This minibinder has to grip two kinds of surface at once. The target is ribose 1,5-bisphosphate phosphokinase from Alcaligenaceae, and the sequence shown may be one domain of it. Every structure and every verdict on binding below is computed from a modelled interface; nothing has been measured.

Target sequence: MMGGQLIYLVGPSGSGKDSILRELSVQMPNQYRVMKRVVTRCHGLDVDDEELISESEFQRLESETAFALVWRANGLAYGIKKELDQHLHNGELVFVNGSREYWPQVIEKYPQAILVLVQTPNELLSQRLLARGRETVEEIELRLERNHLMAQELRHQVDSLGFDFWLIDNSGDLSDTVDSLRQKLLALGYV

Starting binder, the first incumbent: MTVQERVYLRVFDIVEDEFGPFLVVNLAEEDMIFVDEDGDVYLAFINYDPETDTVSIQTFKGRPR

Computed backbone of the complex, before any changes:
């Protein structure tokens, strides 16, 4: 076994990442692990996926090399404990809910990691913005038709070729989103 | 034109300047996937600072698995 699979899940606040993970846990119980985030948030309740500690305790743990991943955002520190490495060594499918800005450090340390990007695409807006310019109406229409067909084929290839990043479109029903993610996870062969 | 539309136009300018002609595969609020004319697939993270009204991107070339 080459080891487990790290899934690094990112998306903006309000993108539905937490809802996706909750529903996935119902559909795939005990088939994957979500690492707790150690966080220096001063207030709030401990939630299922977070352990709240002080900044001084975080720095102590960091100095003791207790974290596999560490990042800072919005005045807070986040850590994933080094037990991540043991879970991956054991062949587990492991999720980390992380910051997109930290992705370069993640892929450097875990070259086999897959970035899962939760988003709400606006493909029509992109086509309109790209068409703006000095083109005639006929040139714009031809470009949009050709680009639409090409983009659909490339998007399908990106979704199906297993790039080191996955797109999860959360613009529709949650059940469809989770089913799409579940199918991609099953195809990896860890569950 | 909304603020977000102006951000996208600046992102498109940055990408064209750095990568040449490109095709948008997917566009979202904070990221874009595009293909350059060589067929290489990229993920771009979009950063907008409303205090300075500045746009930057961080790009990653996709690696097939």
């Amino acid at each position: 076994m080459m080891g487990g699979q790290l899934i690094y899940l990112v998306g903006p606040s309000g993108s539905g990442k937490d809802s996706i993970l909750r529903e996935l846990s119902v559909q795939m119980p005990n088939q994957y692990r979500v690492m707790k985030r150690v966080v220096t948030r001063c207030h709030g309740l401990d939630v299922d996926d977070e352990e709240l500690i002080s900044e001084s305790e975080f720095q102590r743990l960091e100095s003791e090399t207790a974290f596999a991943l560490v990042w800072r955002a919005n005045g807070l520190a986040y850590g994933i404990k080094k037990e991540l490495d043991q879970h991956l060594h054991n062949g587990e499918l492991v999720f980390v809910n992380g910051s997109r800005e930290y992705w370069p450090q993640v892929i450097e340390k875990y070259p086999q990691a897959i970035l899962v990007l939760v988003q709400t695409p606006n493909e029509l807006l992109s086509q309109r913005l790209l068409a703006r310019g000095r083109e005639t109406v006929e040139e714009i229409e031809l470009r949009l038709e050709r680009n639409h067909l090409m983009a659909q084929e490339l998007r399908h290839q990106v979704d199906s070729l297993g790039f080191d990043f996955w797109l999860i479109d959360n613009s529709g029903d949650l059940s469809d989103t989770v089913d799409s993610l579940r199918q991609k996870l099953l195809a990896l062969g860890y569950v | 034109m909304t603020v977000q539309e102006r951000v996208y136009l600046r992102v498109f300018d940055i990408v064209e300047d750095e990568f040449g002609p490109f095709l948008v595969v997917n566009l979202a609020e904070e990221d874009m996937i595009f293909v350059d004319e060589d067929g290489d697939v990229y993920l771009a993270f979009i950063n907008y600072d409303p205090e300075t009204d500045t746009v930057s991107i961080q790009t990653f070339k996709g690696r097939p698995r």

The site mixes greasy side chains, such as the target's L117, L129, L154, F163, F165 and L167, with charged ones: R100, R128, R132 and R155 are positive, while E101 and D164 are negative. Oily binder residues can cover the first group, but a charge buried without a partner is costly. The 65-residue binder meets this surface with one helix, four strands and the loops between them. At each position, ask which kind of neighbor the side chain faces.

## Mutant 1: F60Y

The substitution F60Y, on the binder's strand 4, is expected to be a stronger binder than the start, so it becomes the incumbent. F60 packs on the target's W103 and P104. Y60 keeps W103, adds I107, D164 and F165, and hydrogen-bonds to D164. The likely reason is that tyrosine keeps an aromatic ring while its hydroxyl gives the acidic D164 a polar partner.

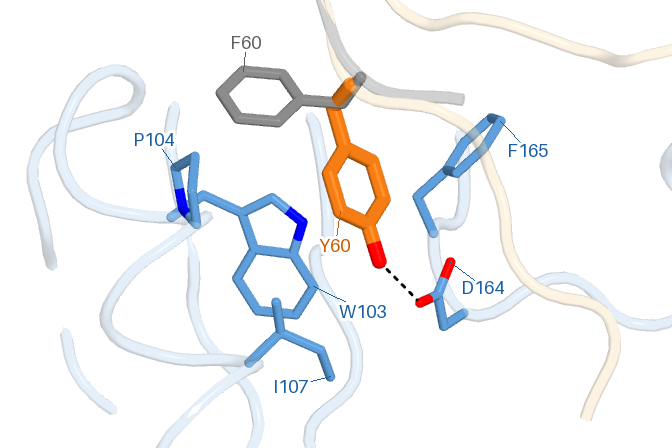
Close-up of F60Y, with the old side chain in gray, the new one in orange and the target's W103, P104, I107, D164 and F165 in blue. The close-ups each come from a single predicted structure, whose polar contacts are dashed; the text goes by what most predictions agree on, which may be fewer bonds.

## Mutant 2: L23F

L23F, on strand 1, is expected to bind about as well as the incumbent, which stays. L23 packs on the target's L154; F23 keeps that contact and adds M150 and A151. Y60 loses its contact with I107 in the same model. The extra greasy contact seems to bring no net gain, perhaps because leucine already suits this oily patch.

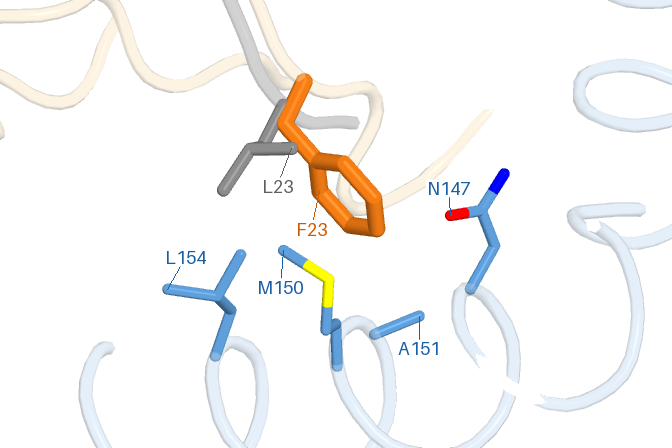
Close-up of L23F beside the target's N147, M150, A151 and L154.

## Mutant 3: Q4M, E30D and Y60F

This mutant combines Q4M in the helix, E30D in a loop and Y60F on strand 4. It is expected to be a weaker binder, and the incumbent stands. Position 4 has no steady target contact either way. E30 packs on the target's P12 and forms a salt bridge with R100; D30 loses both, keeping only its backbone hydrogen bond to R100. F60 gives up the hydrogen bond to D164. Mutant 1 isolates the change at 60, so its reversal probably contributes, but the shares of Q4M and E30D stay unknown.

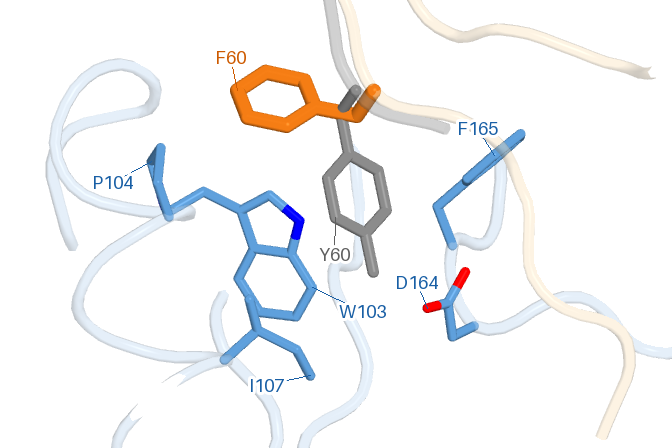
Close-up of Y60F beside the target's W103, P104, I107, D164 and F165.

## Mutant 4: F12V, D13A and Y60F

Two helix substitutions, F12V and D13A, join Y60F here. Again the result is expected to be a weaker binder, and the incumbent is kept. Neither F12 nor V12 holds a steady target contact. D13 forms a salt bridge with the target's R132, which A13 cannot do because it has no charge. F60 once more lacks the hydrogen bond to D164. The loss at 60 fits mutant 1; how much D13A or F12V adds cannot be separated.

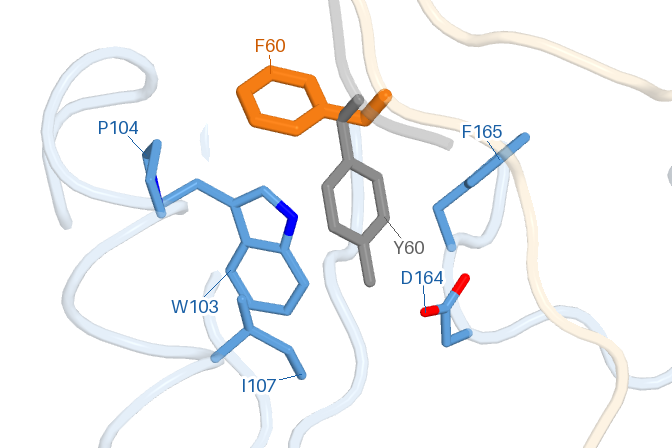
Close-up of Y60F beside the target's W103, P104, I107, D164 and F165.

## Mutant 5: L9A, F12R and F45L

With L9A and F12R in the helix and F45L on strand 3, the binder is expected to be a weaker one than the incumbent, which remains. Position 9 has only a marginal contact before and after. R12 gains a hydrogen bond to the backbone of the target's L129 and packs on L130 and R132, while L45 still packs on R100. Elsewhere, Y60 loses its hydrogen bond to D164. That loss may outweigh the gains, though no single substitution can be blamed.

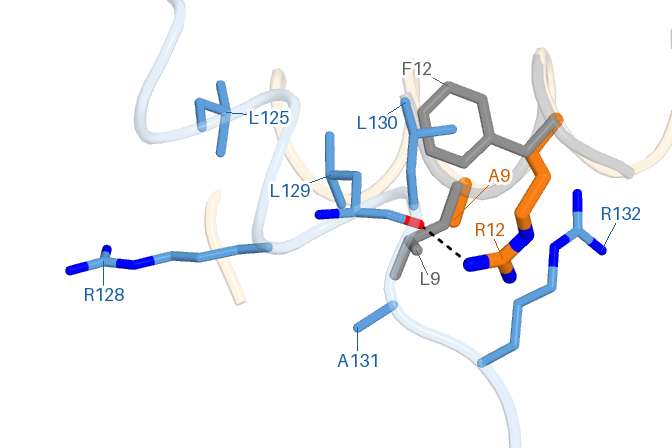
Close-up of F12R and L9A beside the target's L125, R128, L129, L130, A131 and R132.

## Mutant 6: F12Y, L27Y and Q58P

F12Y lies in the helix, L27Y on strand 1 and Q58P on strand 4. Together they are expected to make a far weaker binder, so nothing is carried forward. In the incumbent, L27 shares a backbone hydrogen bond with the target's N122, and the side chain of Q58 hydrogen-bonds to the backbone of E101. The model finds no reliable placement for the mutant, so its new contacts cannot be read. Proline cannot supply Q58's side-chain hydrogen bond, but the collapse belongs to all three changes jointly.

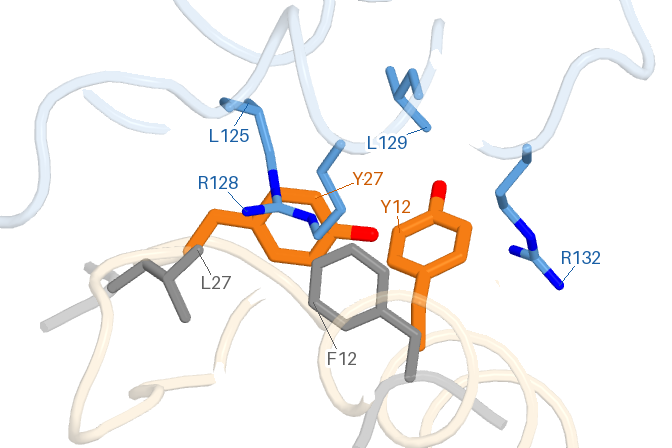
Close-up of F12Y and L27Y, laid onto the earlier design's pose, beside the target's L125, R128, L129 and R132.

## Mutant 7: F12N

F12N changes the same helix position alone, and it is expected to be a weaker binder; the incumbent stays. F12 has no steady target contact, and N12 only grazes the target's L125. Other parts shift: D31 gains a salt bridge with R100, while V25 loses R155, N26 loses L167 and L27 loses its backbone bond with N122. A polar side chain is probably a poor replacement for an aromatic one here.

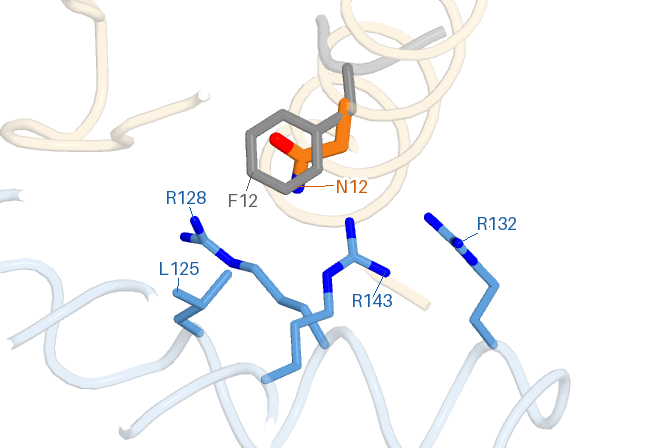
Close-up of F12N beside the target's L125, R128, R132 and R143.

## Mutant 8: F45R

On strand 3, F45R is expected to be a far weaker binder, and the incumbent is unchanged. F45 packs on the target's R100. R45 still touches R100, and E101 too, but it sets one positive charge beside another. Hydrogen bonds from I46 and N47 to R100 also disappear. Repulsion between like charges is the likely cause.

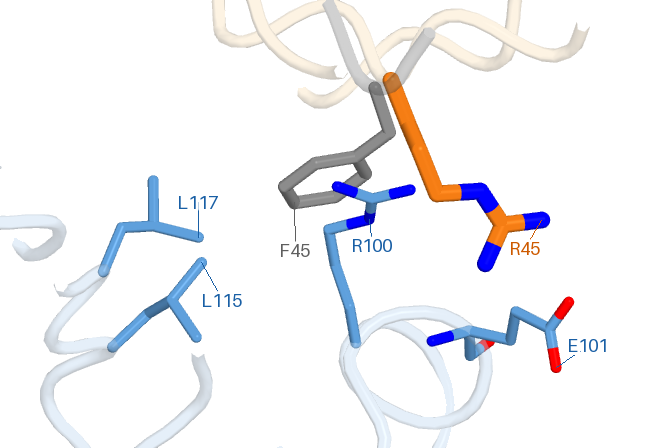
Close-up of F45R beside the target's R100, E101, L115 and L117.

## Mutant 9: D31F

D31F, on strand 2, is expected to match the incumbent, which stays in place. D31 packs on the target's L117 and hydrogen-bonds to Q119. F31 loses that hydrogen bond but keeps L117 and adds L167. A plausible reading is that greasy contact gained offsets polar contact lost.

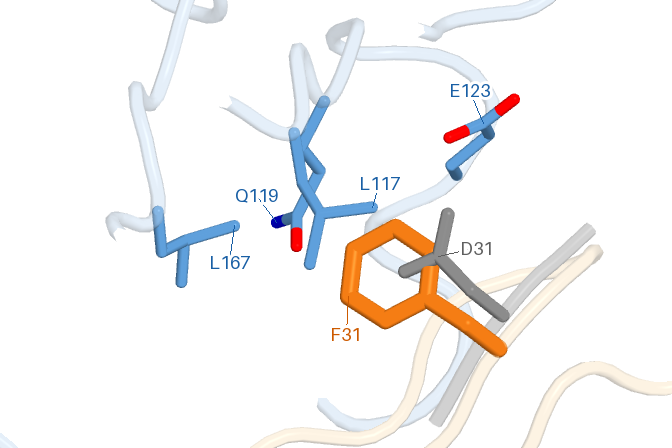
Close-up of D31F beside the target's L117, Q119, E123 and L167.

## Mutant 10: E5G

For E5G, in the helix, the expectation is a far weaker binder, and the incumbent holds. E5 has only a slight contact with the target's R128, too little to explain so large a drop. The mutant has no reliable modelled placement. Glycine is flexible and tends to destabilize helices, so the damage may lie in the binder's own fold.

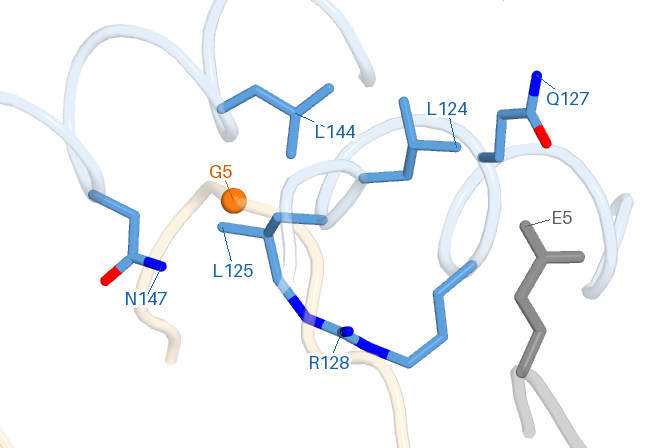
Close-up of E5G, laid onto the earlier design's pose, beside the target's L124, L125, Q127, R128, L144 and N147.

## Mutant 11: Y8S

Y8S, also in the helix, is expected to be a far weaker binder; the incumbent remains. Y8 makes no steady target contact in the incumbent, and S8 has no dependable pose, so the contacts do not explain the result. Replacing a large aromatic side chain with a small polar one may disturb the binder itself.

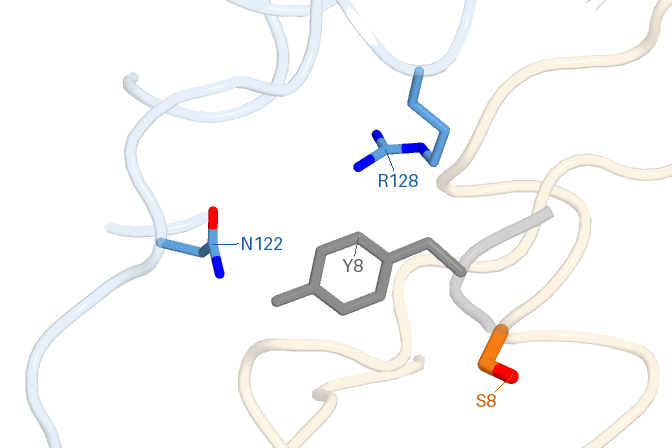
Close-up of Y8S, laid onto the earlier design's pose, beside the target's N122 and R128.

## Mutant 12: A28Y

A28Y sits in the loop after strand 1 and is expected to perform on a par with the incumbent, which is retained. Both A28 and Y28 pack on the target's Q119. Nearby, L27 gains L125 and D31 gains a salt bridge with R100, but N26 loses its hydrogen bond to Q119 and L27 its backbone bond with N122. Gains and losses appear to balance.

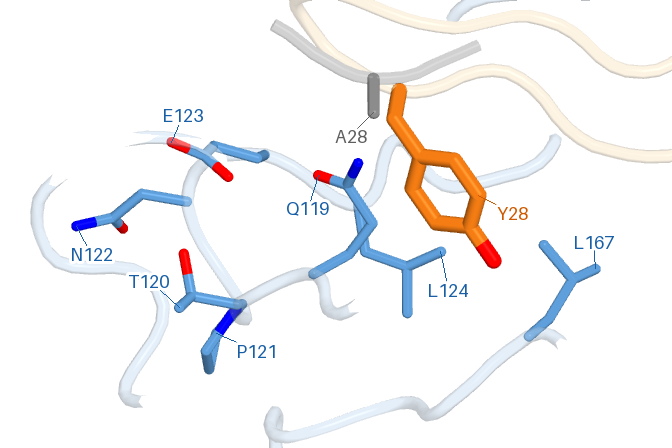
Close-up of A28Y beside the target's Q119, T120, P121, N122, E123, L124 and L167.

## Mutant 13: L9F

In the helix, L9F is expected to be neither stronger nor weaker to any clear degree, so the incumbent stays. L9 only grazes the target's R132, whereas F9 packs on L129 and R132. E5 also gains a salt bridge with R128, while Y60 loses I107. The contacts suggest a gain that the prediction does not show.

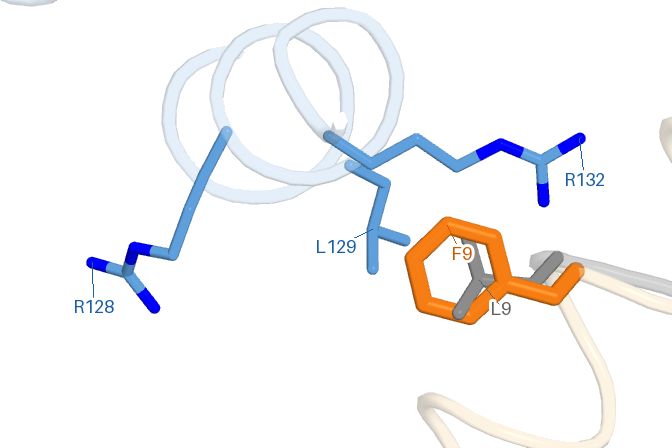
Close-up of L9F beside the target's R128, L129 and R132.

## Mutant 14: I46L

I46L, on strand 3, is expected to be an equal of the incumbent, which is kept. Position 46 reaches the target's R100 through a backbone hydrogen bond, and L46 keeps it. Swapping one greasy side chain for another of the same size leaves that bond alone, which fits the flat result.

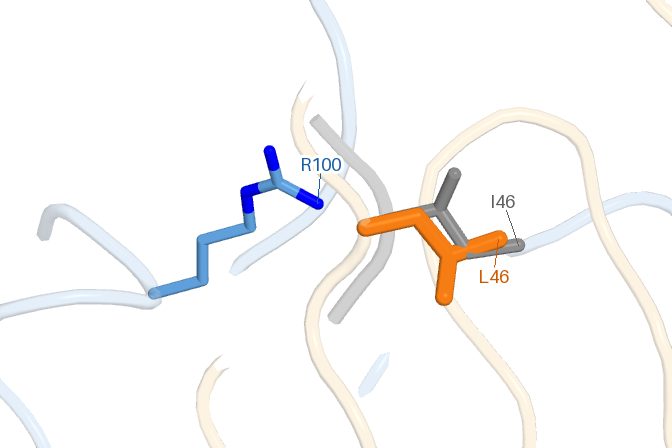
Close-up of I46L beside the target's R100.

## Mutant 15: D31E

D31E returns to strand 2 and is expected to bind about equally well; the incumbent stands. D31 packs on the target's L117 and hydrogen-bonds to Q119. E31 keeps the packing but loses the hydrogen bond. As with F31, that bond seems dispensable.

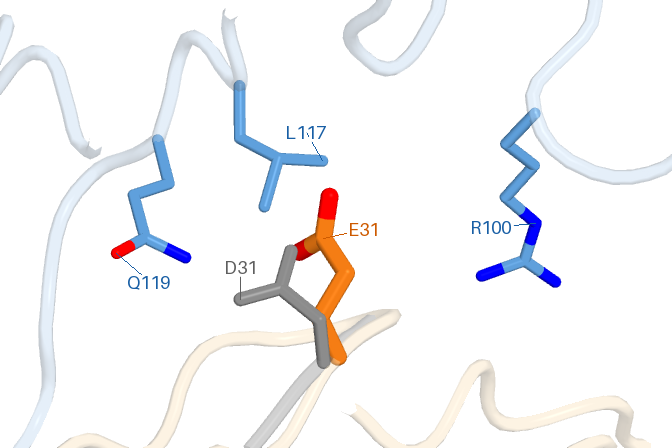
Close-up of D31E beside the target's R100, L117 and Q119.

## Mutant 16: P64D

P64D, in the loop near the binder's end, is expected to be a weaker binder, leaving the incumbent in place. P64 packs on the target's F163, while D64 merely brushes G162 and F163. R63 also loses packing on D164. A charged side chain is probably a poor match for the greasy F163.

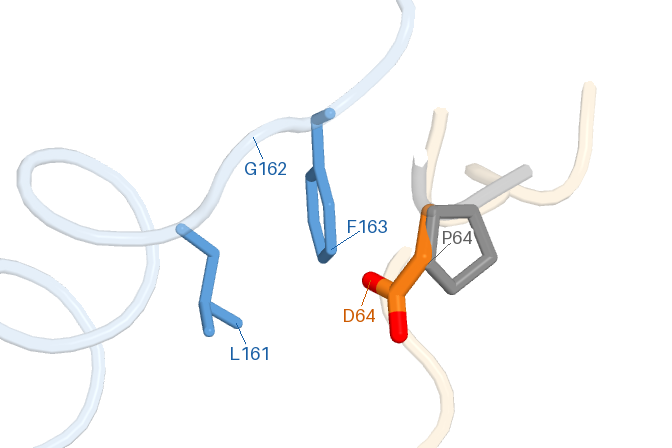
Close-up of P64D beside the target's L161, G162 and F163.

## Mutant 17: E30W

E30W, in the loop before strand 2, is expected to be a stronger binder and becomes the new incumbent. E30 packs on the target's P12 and pairs with R100 through both a salt bridge and a backbone hydrogen bond. W30 keeps P12 and the backbone bond but loses the salt bridge. The listed contacts therefore do not account for the gain; tryptophan's larger aromatic surface is a possible reason.

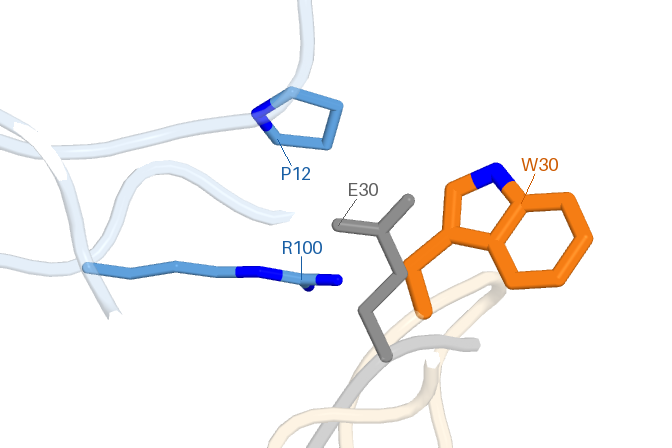
Close-up of E30W beside the target's P12 and R100.

## Mutant 18: L9E, D31F and L43V

This mutant joins L9E in the helix, D31F on strand 2 and L43V on strand 3. It is expected to be a stronger binder and replaces the incumbent. L9 packs on the target's L129; E9 packs on R132 instead, bringing a negative charge near a positive one. F31 loses the hydrogen bond to Q119 but gains L167, and V43 keeps L117 and adds F165. W30 now also reaches V10, G11 and R100, though its backbone bond to R100 is gone. D31F alone was neutral on an earlier incumbent, so the gain may come from the other two changes or from the combination.

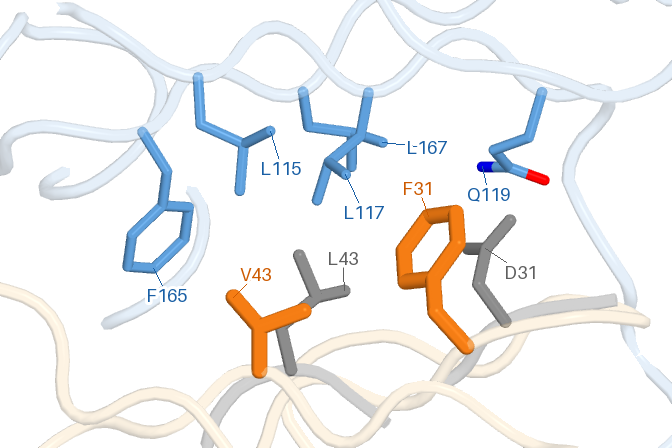
Close-up of D31F and L43V beside the target's L115, L117, Q119, F165 and L167.

## The best design and what the target wants

The overall best is mutant 18, which carries L9E, E30W, D31F, L43V and F60Y and is expected to be a far stronger binder than the start.

Final binder: MTVQERVYERVFDIVEDEFGPFLVVNLAEWFMIFVDEDGDVYVAFINYDPETDTVSIQTYKGRPR

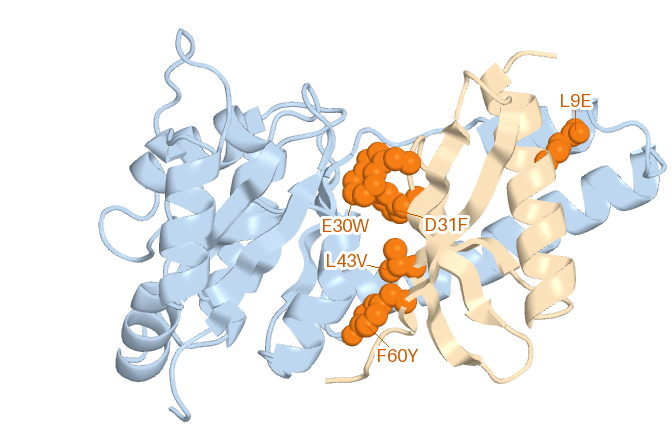
The whole final complex, with the target in pale blue, the binder in pale orange and the side chains that differ from the start as orange spheres.

The predictions favor a binder that covers the target's greasy strands and gives its charges suitable partners. Position 60 has the clearest lesson: an aromatic ring with a hydroxyl, to meet W103 and D164. Position 30 favors a large aromatic side chain near P12. Position 31 tolerates D, E or F, with F present in the best design. Position 45 should stay greasy or aromatic beside R100, never positive. Proline at 64 suits F163 better than an acid does.

In the helix, F12 is best kept, since asparagine alone weakens the prediction and every other replacement came in a weaker combination. E5 and Y8 also deserve protection, perhaps for the fold as much as for contact. An acid at 9 may suit R132, and D13 already pairs with it, but neither effect was isolated. Avoid glycine in the helix at 5, and treat proline at 58 with caution, because it was tried only alongside other changes.